Minibinder designs against a bacterial DUF3850 domain-containing protein

Target sequence: MARHELKILPQYFDAQLSGAKPFEVRCFDRDYQVGDEILLREIHPPYNVARPGAYTGRTILLIITYLLSGHDFEGIATGYVVLGTKFIAEAVSPNETKN

Starting binder, 82 residues: NPLDFWLELSEEEKREYFRNFVKQARKEGFKNLEDAFDDIIDVLKQDLIFMSKEERKEFKREAKEMKKAYKEFLKELEKEEQ

Backbone model:
């Protein structure tokens, strides 16, 4: 069992949190397996020029419940995977480190 | 298109953007700073499912252009830090 850290944009973070989007579509650049954990870390979008891609402090812990790879399913691009997810917990870190 | 913001920046603003981007990537522990750029582009691909075929082609073109500029910035940064 491994834990994968993945970045997520705010709108998709909210969709995961609400349960509307219980899946992630990602590049299959890691050894994802059913039962692994995903720590989704929310970032500010790249167009926040002062802090492009900086973490907001919000995170969601998920477990991978299903895995559908583009190598095994023609409807998914080669090199990509669809990860079915189950919500475990949310955490919010205070933005307290300075100024 | 999520990359239009960058294309509209002045050259000075683009350099400042990449400087801030590298600061964040180093805080995250990226040893290869080019991987940090690919990581952000992969995150932005979440928006592609809402884009037309033509818009996705434009995104890929803009991402390539931005990555080229980022690589040039990294070369200059390495010289300054050597």
């Amino acid at each position: 069992m491994a834990r994968h850290e993945l970045k997520i944009l705010p709108q998709y973070f909210d969709a995961q949190l609400s349960g509307a989007k219980p899946f992630e579509v990602r590049c299959f650049d890691r050894d994802y397996q059913v039962g692994d954990e995903i720590l989704l870390r929310e970032i500010h979008p790249p167009y926040n020029v002062a802090r492009p891609g900086a973490y907001t402090g919000r995170t969601i812990l998920l477990i991978i419940t299903y895995l559908l790879s583009g190598h095994d399913f023609e409807g998914i691009a080669t090199g990509y995977v669809v990860l079915g997810t189950k919500f475990i917990a949310e955490a919010v870190s205070p933005n307290e480190t300075k100024n | 298109n999520p990359l239009d913001f960058w294309l509209e920046l002045s050259e000075e603003e683009k350099r400042e953007y990449f400087r801030n981007f590298v600061k964040q990537a180093r805080k995250e522990g990226f040893k290869n700073l080019e991987d940090a750029f690919d990581d952000i582009i992969d995150v932005l691909k979440q928006d592609l499912i809402f884009m037309s075929k033509e818009e996705r082609k434009e995104f890929k073109r803009e991402a390539k252009e931005m990555k080229k500029a980022y690589k040039e910035f990294l070369k200059e940064l390495e010289k300054e830090e050597q």

All structures and effects on binding described here come from computation, not measurement.

Design 1. The predicted grip of the I40->L variant on the target neither tightens nor loosens. In binder helix 3, I40 packs against target P46, which the leucine only grazes. Binder L44 gains contact with target L9 while binder F5 loses target V49, so the changes may cancel. The starting binder remains the baseline, the best design so far.

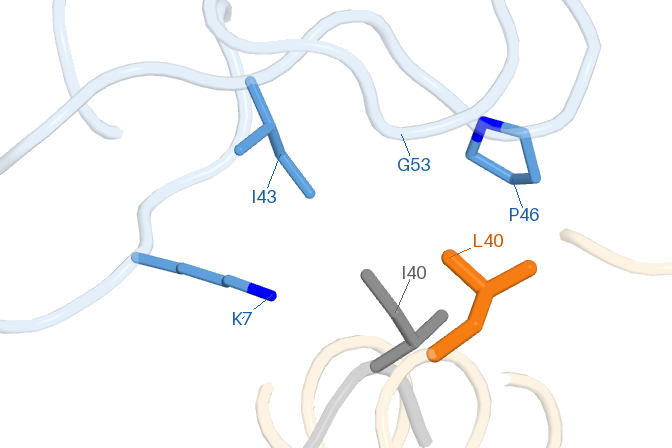
I40->L near target K7, I43, P46 and G53, with the old side chain gray, the new one orange and target residues blue. Dashes in these pictures mark polar contacts in a single prediction; the text counts only contacts that most of the models share.

Design 2. The likely effect of Y17->K is that binding gets weaker. Y17, in binder helix 2, hydrogen-bonds to the backbone of target P46 and rests on V49 and P52 in the same loop. The lysine variant cannot be placed reliably on the target, though a charge plausibly suits this nonpolar patch poorly. Y17 stays.

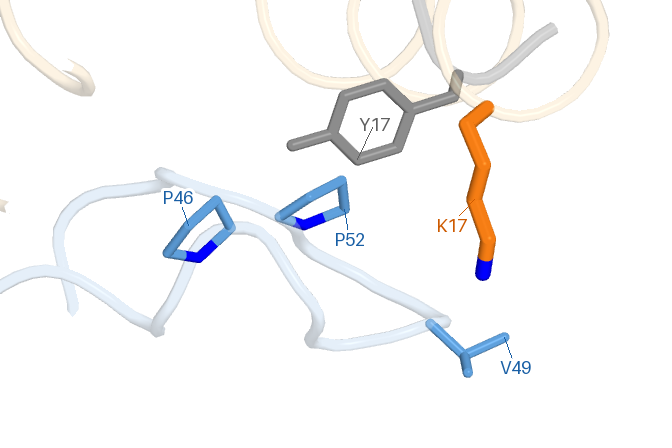
Y17->K with target P46, V49 and P52.

Design 3. Predicted affinity for the target after F21->H + E28->Q + D47->V: unchanged. In binder helix 2, histidine keeps little of F21's contact with target P52. Q28 trades the salt bridge to target K7 for hydrogen bonds to K7 and the G53 backbone, still lying against target Y55. In helix 3, V47 touches target Y12 but cannot hydrogen-bond to it as D47 does. Gains may mask losses, and none of the swaps is kept.

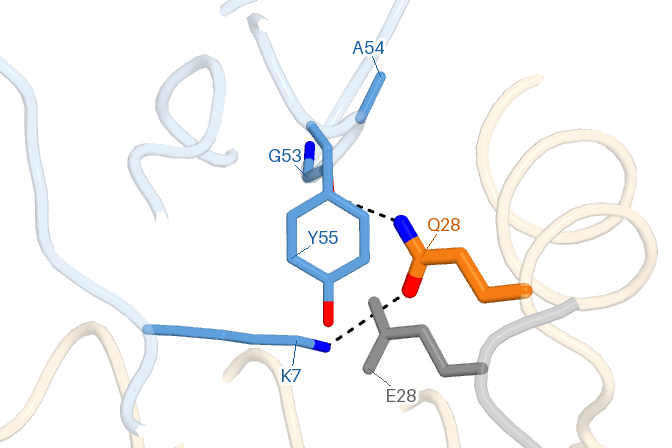
E28->Q with target K7, G53, A54 and Y55.

Design 4. Modelled binding by the F5->Y + E28->I + F50->M variant trails that of the baseline. Before the swaps, F5 in binder helix 1 covers target P46, Y47 and V49, E28 pairs with target K7, and F50 in helix 3 leans on target Y12. No dependable structure of the complex emerges afterwards. Isoleucine cannot form a salt bridge, but the loss cannot be pinned on any one swap, and all are dropped.

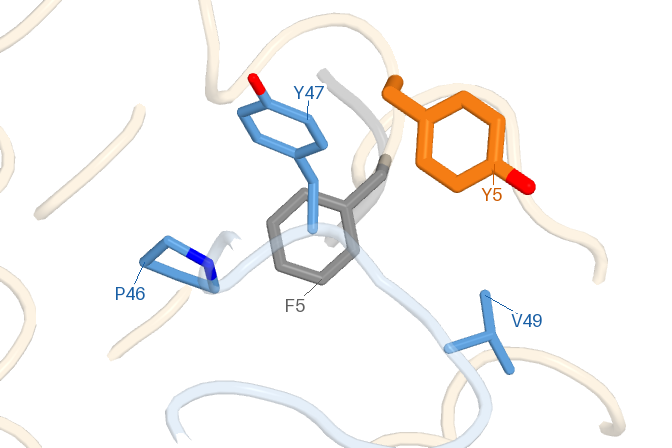
F5->Y with target P46, Y47 and V49.

Design 5. If K45->V is tested, it should come out level with the baseline. K45, in binder helix 3, hydrogen-bonds to target Y80, whereas valine makes nonpolar contact with target V25 and Y80. One kind of contact seems to stand in for the other, and the baseline keeps K45.

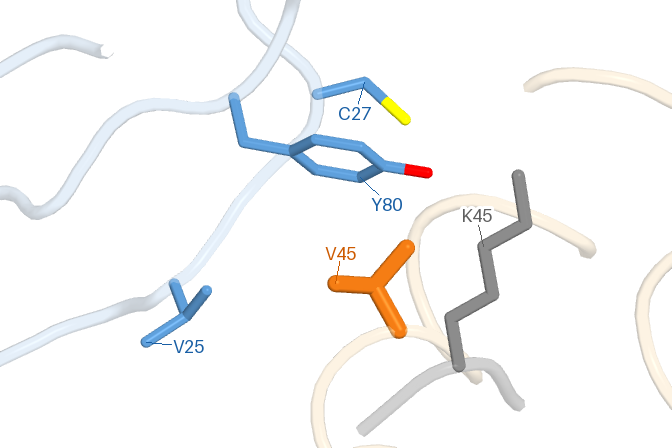
K45->V with target V25, C27 and Y80.

Design 6. The N20->D variant is predicted to grip the target about as firmly as the baseline does. N20, in binder helix 2, hydrogen-bonds to the backbone of target V49 and touches target A50 and P52. Aspartate makes no lasting contact, and binder F21 also loses P52, while binder P2 and L44 pick up target Y47. Either these gains compensate or the asparagine contributes little. The swap is not adopted.

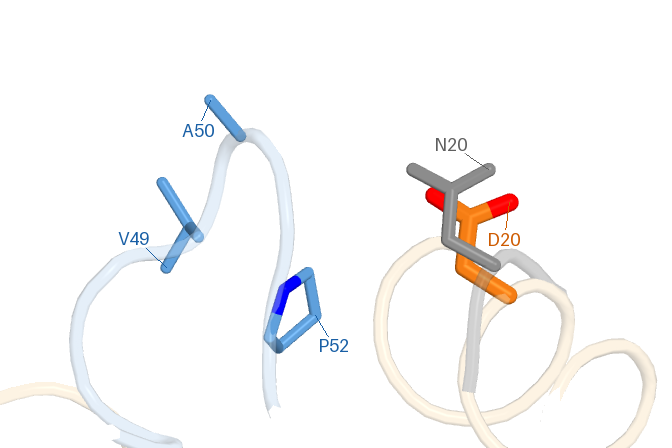
N20->D with target V49, A50 and P52.

Design 7. The likely effect of D47->E is that binding gets neither stronger nor weaker. The longer side chain keeps the charge and reaches target L9 as well as Y12, but gives up the hydrogen bond to Y12. In this setting the trade appears even, so D47 remains.

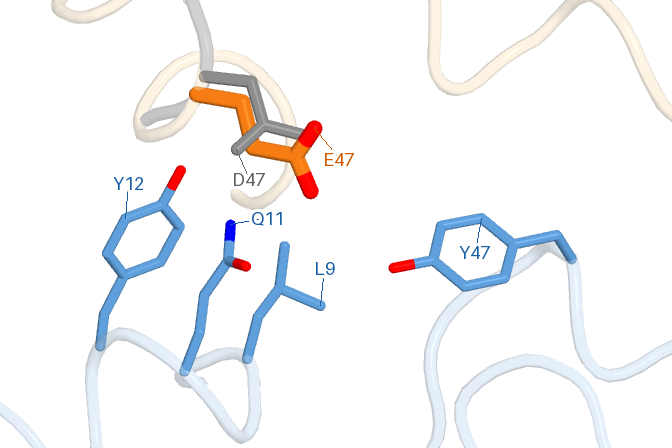
D47->E with target L9, Q11, Y12 and Y47.

Design 8. Expected affinity after F5->W: unchanged. Tryptophan sits against target P46 and Y47 as phenylalanine does, but misses target V49. This spot on binder helix 1 seems to accept a larger ring without rewarding it. The baseline keeps F5.

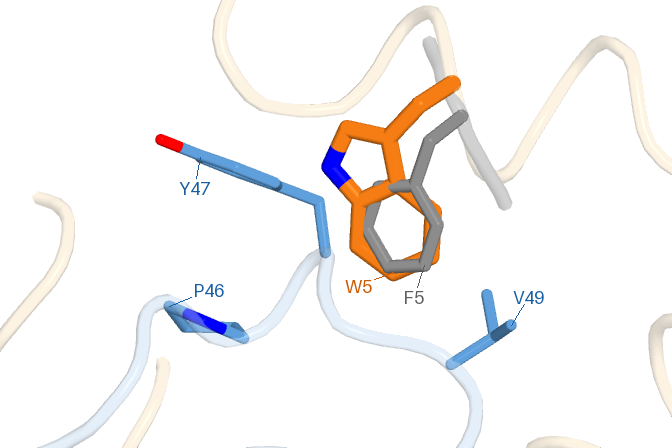
F5->W with target P46, Y47 and V49.

Design 9. Predicted binding by the Y17->V variant surpasses that of the baseline. Valine loses the hydrogen bond to the target P46 backbone but still contacts target V49 and P52. Binder L9 and E16 now reach V49, and binder L44 meets target L9, while binder F5 loses P46 and V49 and binder D39 loses its packing on target K7. The smaller nonpolar side chain may let its neighbours close around V49. This variant becomes the baseline.

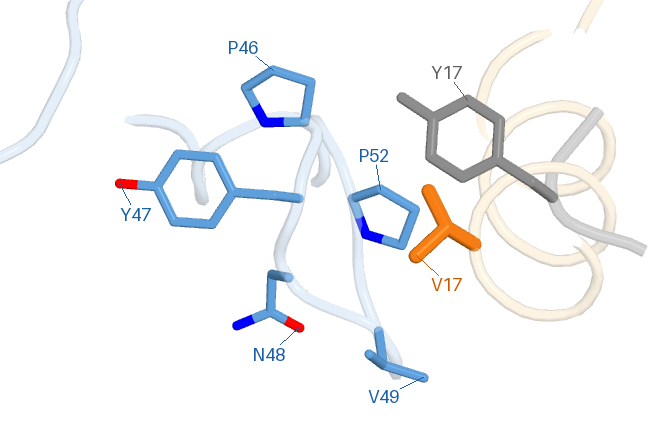
Y17->V with target P46, Y47, N48, V49 and P52.

Design 10. If P2->W is tested, it should finish about even with the baseline. P2, in the binder's N-terminal loop, only brushes target Y47, and tryptophan packs against it. Binder V43 gains target L9 and binder D47 hydrogen-bonds to target Y12, but binder L44 loses L9 and binder Q46 lets go of target R26. These shifts may offset one another, and P2 stays.

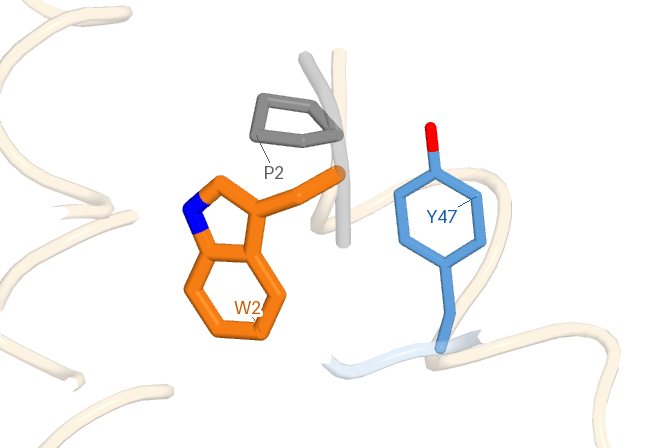
P2->W with target Y47.

Design 11. The modelled grip of the I40->L variant, now built on V17, tightens. Isoleucine packs against target P46, while leucine lies only lightly against target I43 and P46, and binder P2 gains contact with P46. These contacts do not readily explain the improvement. The same swap is neutral in design 1, so its value seems to depend on its surroundings. L40 joins V17 in the baseline.

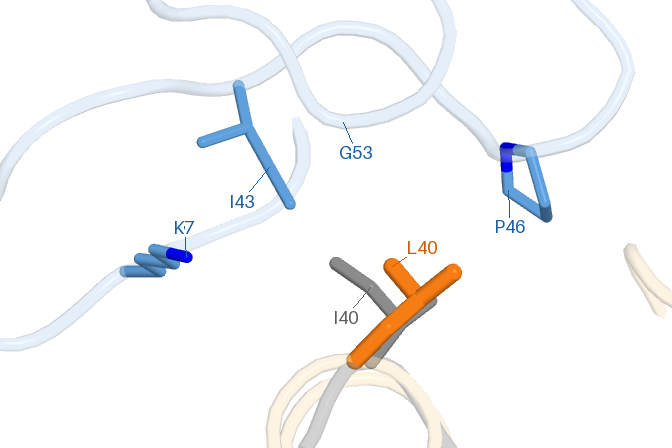
I40->L with target K7, I43, P46 and G53.

Design 12. The likely effect of F21->Y is that binding weakens. The ring stays on target P52 and now also reaches target G53, as does binder Q24, and binder F5 regains target P46. However, binder P2 loses target P46 and Y47, and binder L9 loses target V49. In this background the added hydroxyl may shift how the binder sits on the loop. The swap is not kept.

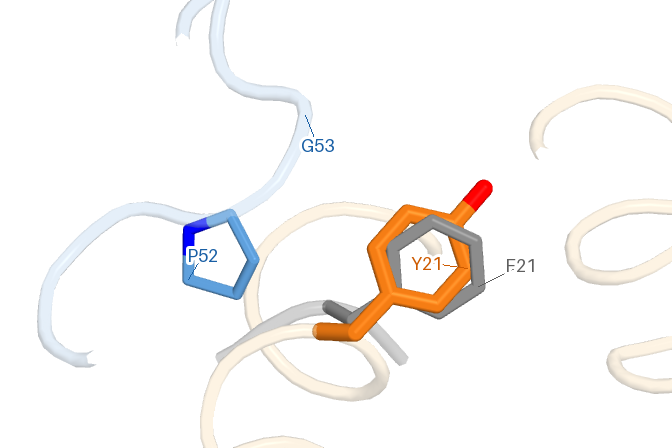
F21->Y with target P52 and G53.

Design 13. Computed affinity after V17->Y + F21->Y + E28->Q + A63->K: improved. Y17 restores the hydrogen bond to the target P46 backbone and touches P46, V49 and P52, while Y21 stays on P52. Q28 again replaces the salt bridge with hydrogen bonds to target K7 and the G53 backbone. Position 63, in binder helix 4, has no persistent target contact before or after. Binder F5 and L40 gain packing on P46 and D39 on K7, while binder P2 and L9 lose their hold on the loop.

Tyrosine at 17 or at 21 fares worse in the earlier single comparisons, so context probably matters, and no one swap can take the credit. All four enter the baseline.

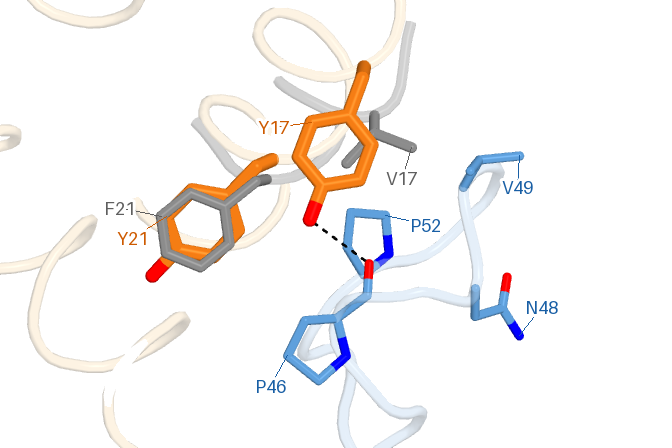
V17->Y + F21->Y with target P46, N48, V49 and P52.

Design 14. Predicted binding by the Y21->L + L40->F + Q46->M variant falls short of the baseline's. L21 still touches target P52, but F40 leaves target P46 and P52 for K7. Q46, in binder helix 3, hydrogen-bonds to the backbone of target K7 and L9 and packs against target I8, L9 and Y12, whereas methionine keeps only contact with Y12. Its side chain cannot replace the amide's hydrogen bonds, a plausible cost, though the swaps are not separated. New contacts elsewhere, including binder V43 with K7, do not rescue the design, and the baseline stands.

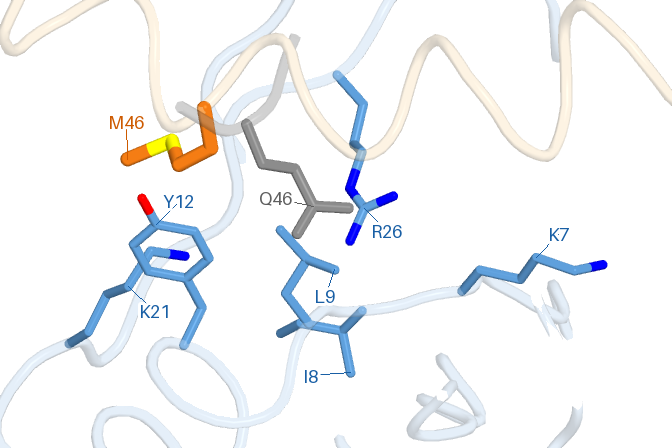
Q46->M with target K7, I8, L9, Y12, K21 and R26.

Design 15. If L44->K is tested, it should come out far behind the baseline. L44, in binder helix 3, nestles against target P46 and Y47. Lysine keeps only P46, and binder Y17 loses its packing on that proline. The likely cause is a charge placed in a hydrophobic contact, where shedding water is costly. L44 is retained.

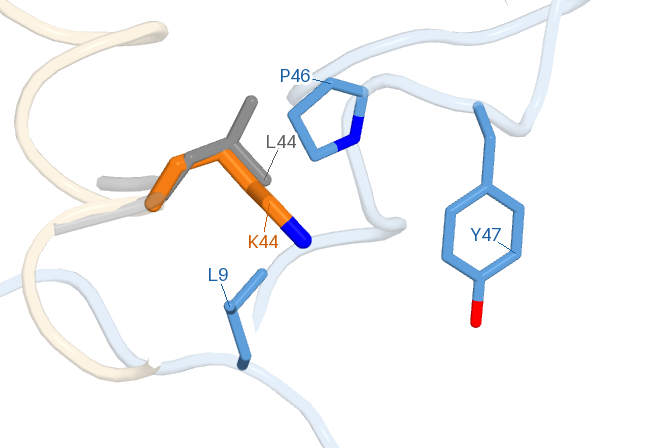
L44->K with target L9, P46 and Y47.

Design 16. The predicted grip of the D47->E variant loosens. Glutamate touches target L9 and Y12, just as in design 7, but the aspartate it replaces here hydrogen-bonds to target Q11 as well as Y12. Having more to lose may explain why a previously neutral swap now carries a cost. D47 stays.

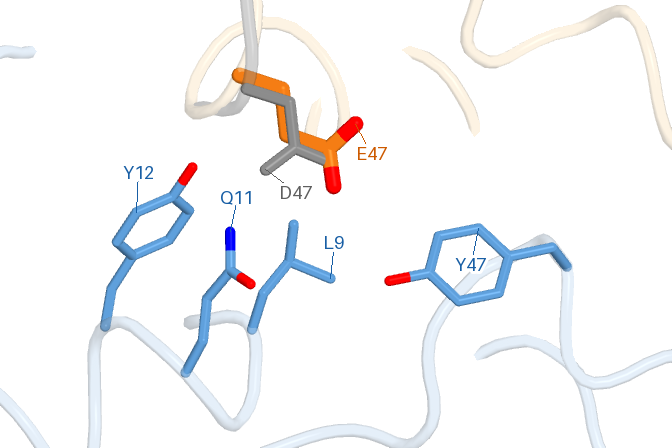
D47->E with target L9, Q11, Y12 and Y47.

Design 17. The likely effect of N1->G + N20->V + Q24->S is that binding gets stronger. Binder position 1 makes no stable target contact either way. In helix 2, V20 gives up the asparagine's hydrogen bonds to the backbone of target V49 and A50 and packs against target P52. S24 only skims target P52 and A54, where Q24 rests on A54, and binder Y17 loses its packing on target P46. A nonpolar side chain beside P52 may help, but the contacts do not clearly account for the gain, and no swap is isolated. All three are carried forward.

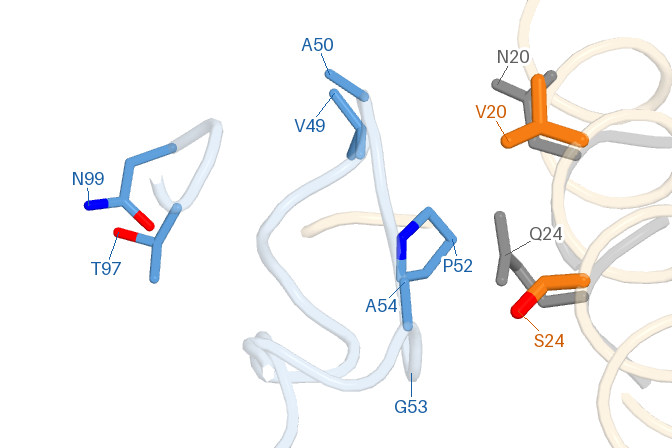
N20->V + Q24->S with target V49, A50, P52, G53, A54, T97 and N99.

Design 17 is the best overall. It is predicted to bind far better than the starting binder, and its interface is modelled with confidence. Its net changes are N1->G + N20->V + F21->Y + Q24->S + E28->Q + I40->L + A63->K.

Final sequence: GPLDFWLELSEEEKREYFRVYVKSARKQGFKNLEDAFDDLIDVLKQDLIFMSKEERKEFKREKKEMKKAYKEFLKELEKEEQ

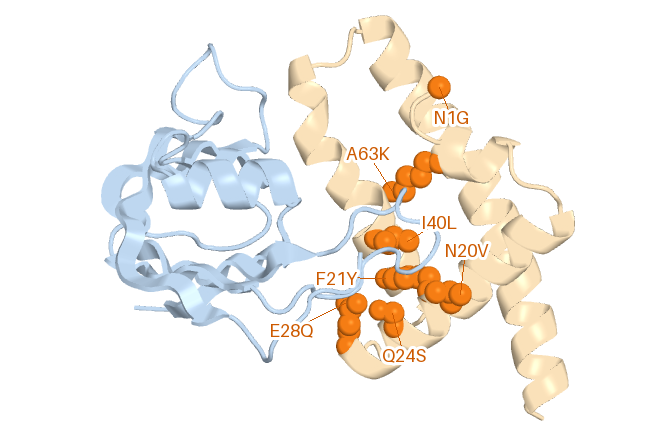
The final complex, with the target pale blue, the binder pale orange and side chains that differ from the start as orange spheres.

The predictions favor nonpolar cover for the target loop around P46, Y47, V49 and P52. Binder F5 and L44 cover P46 and Y47, L40 spans P46 and P52, and Y17, V20 and Y21 gather on P52. Position 5 accepts phenylalanine or tryptophan. Position 17 accepts valine or tyrosine, the latter adding a hydrogen bond to the P46 backbone.

Beside that loop, the predictions favor well-placed polar groups. Binder Q28 hydrogen-bonds to target K7 and the G53 backbone, D39 forms a salt bridge with K7, and Q46 bonds to the backbone of target K7 and L9. A short aspartate at binder 47 hydrogen-bonds to target Y12, with nonpolar support from binder F50 on Y12 and V43 on target L9 and I43.

The clearest things to avoid are lysine at binder 44 or 17 and, once D47 bonds to both target Q11 and Y12, glutamate at 47. Losing the amide at binder 46 or putting phenylalanine at 40 is suspect, but only on the evidence of a combined design. Extra bulk at binder 2 or 5 brings no predicted gain, and choices at 17, 21 and 40 are best judged together with their neighbours.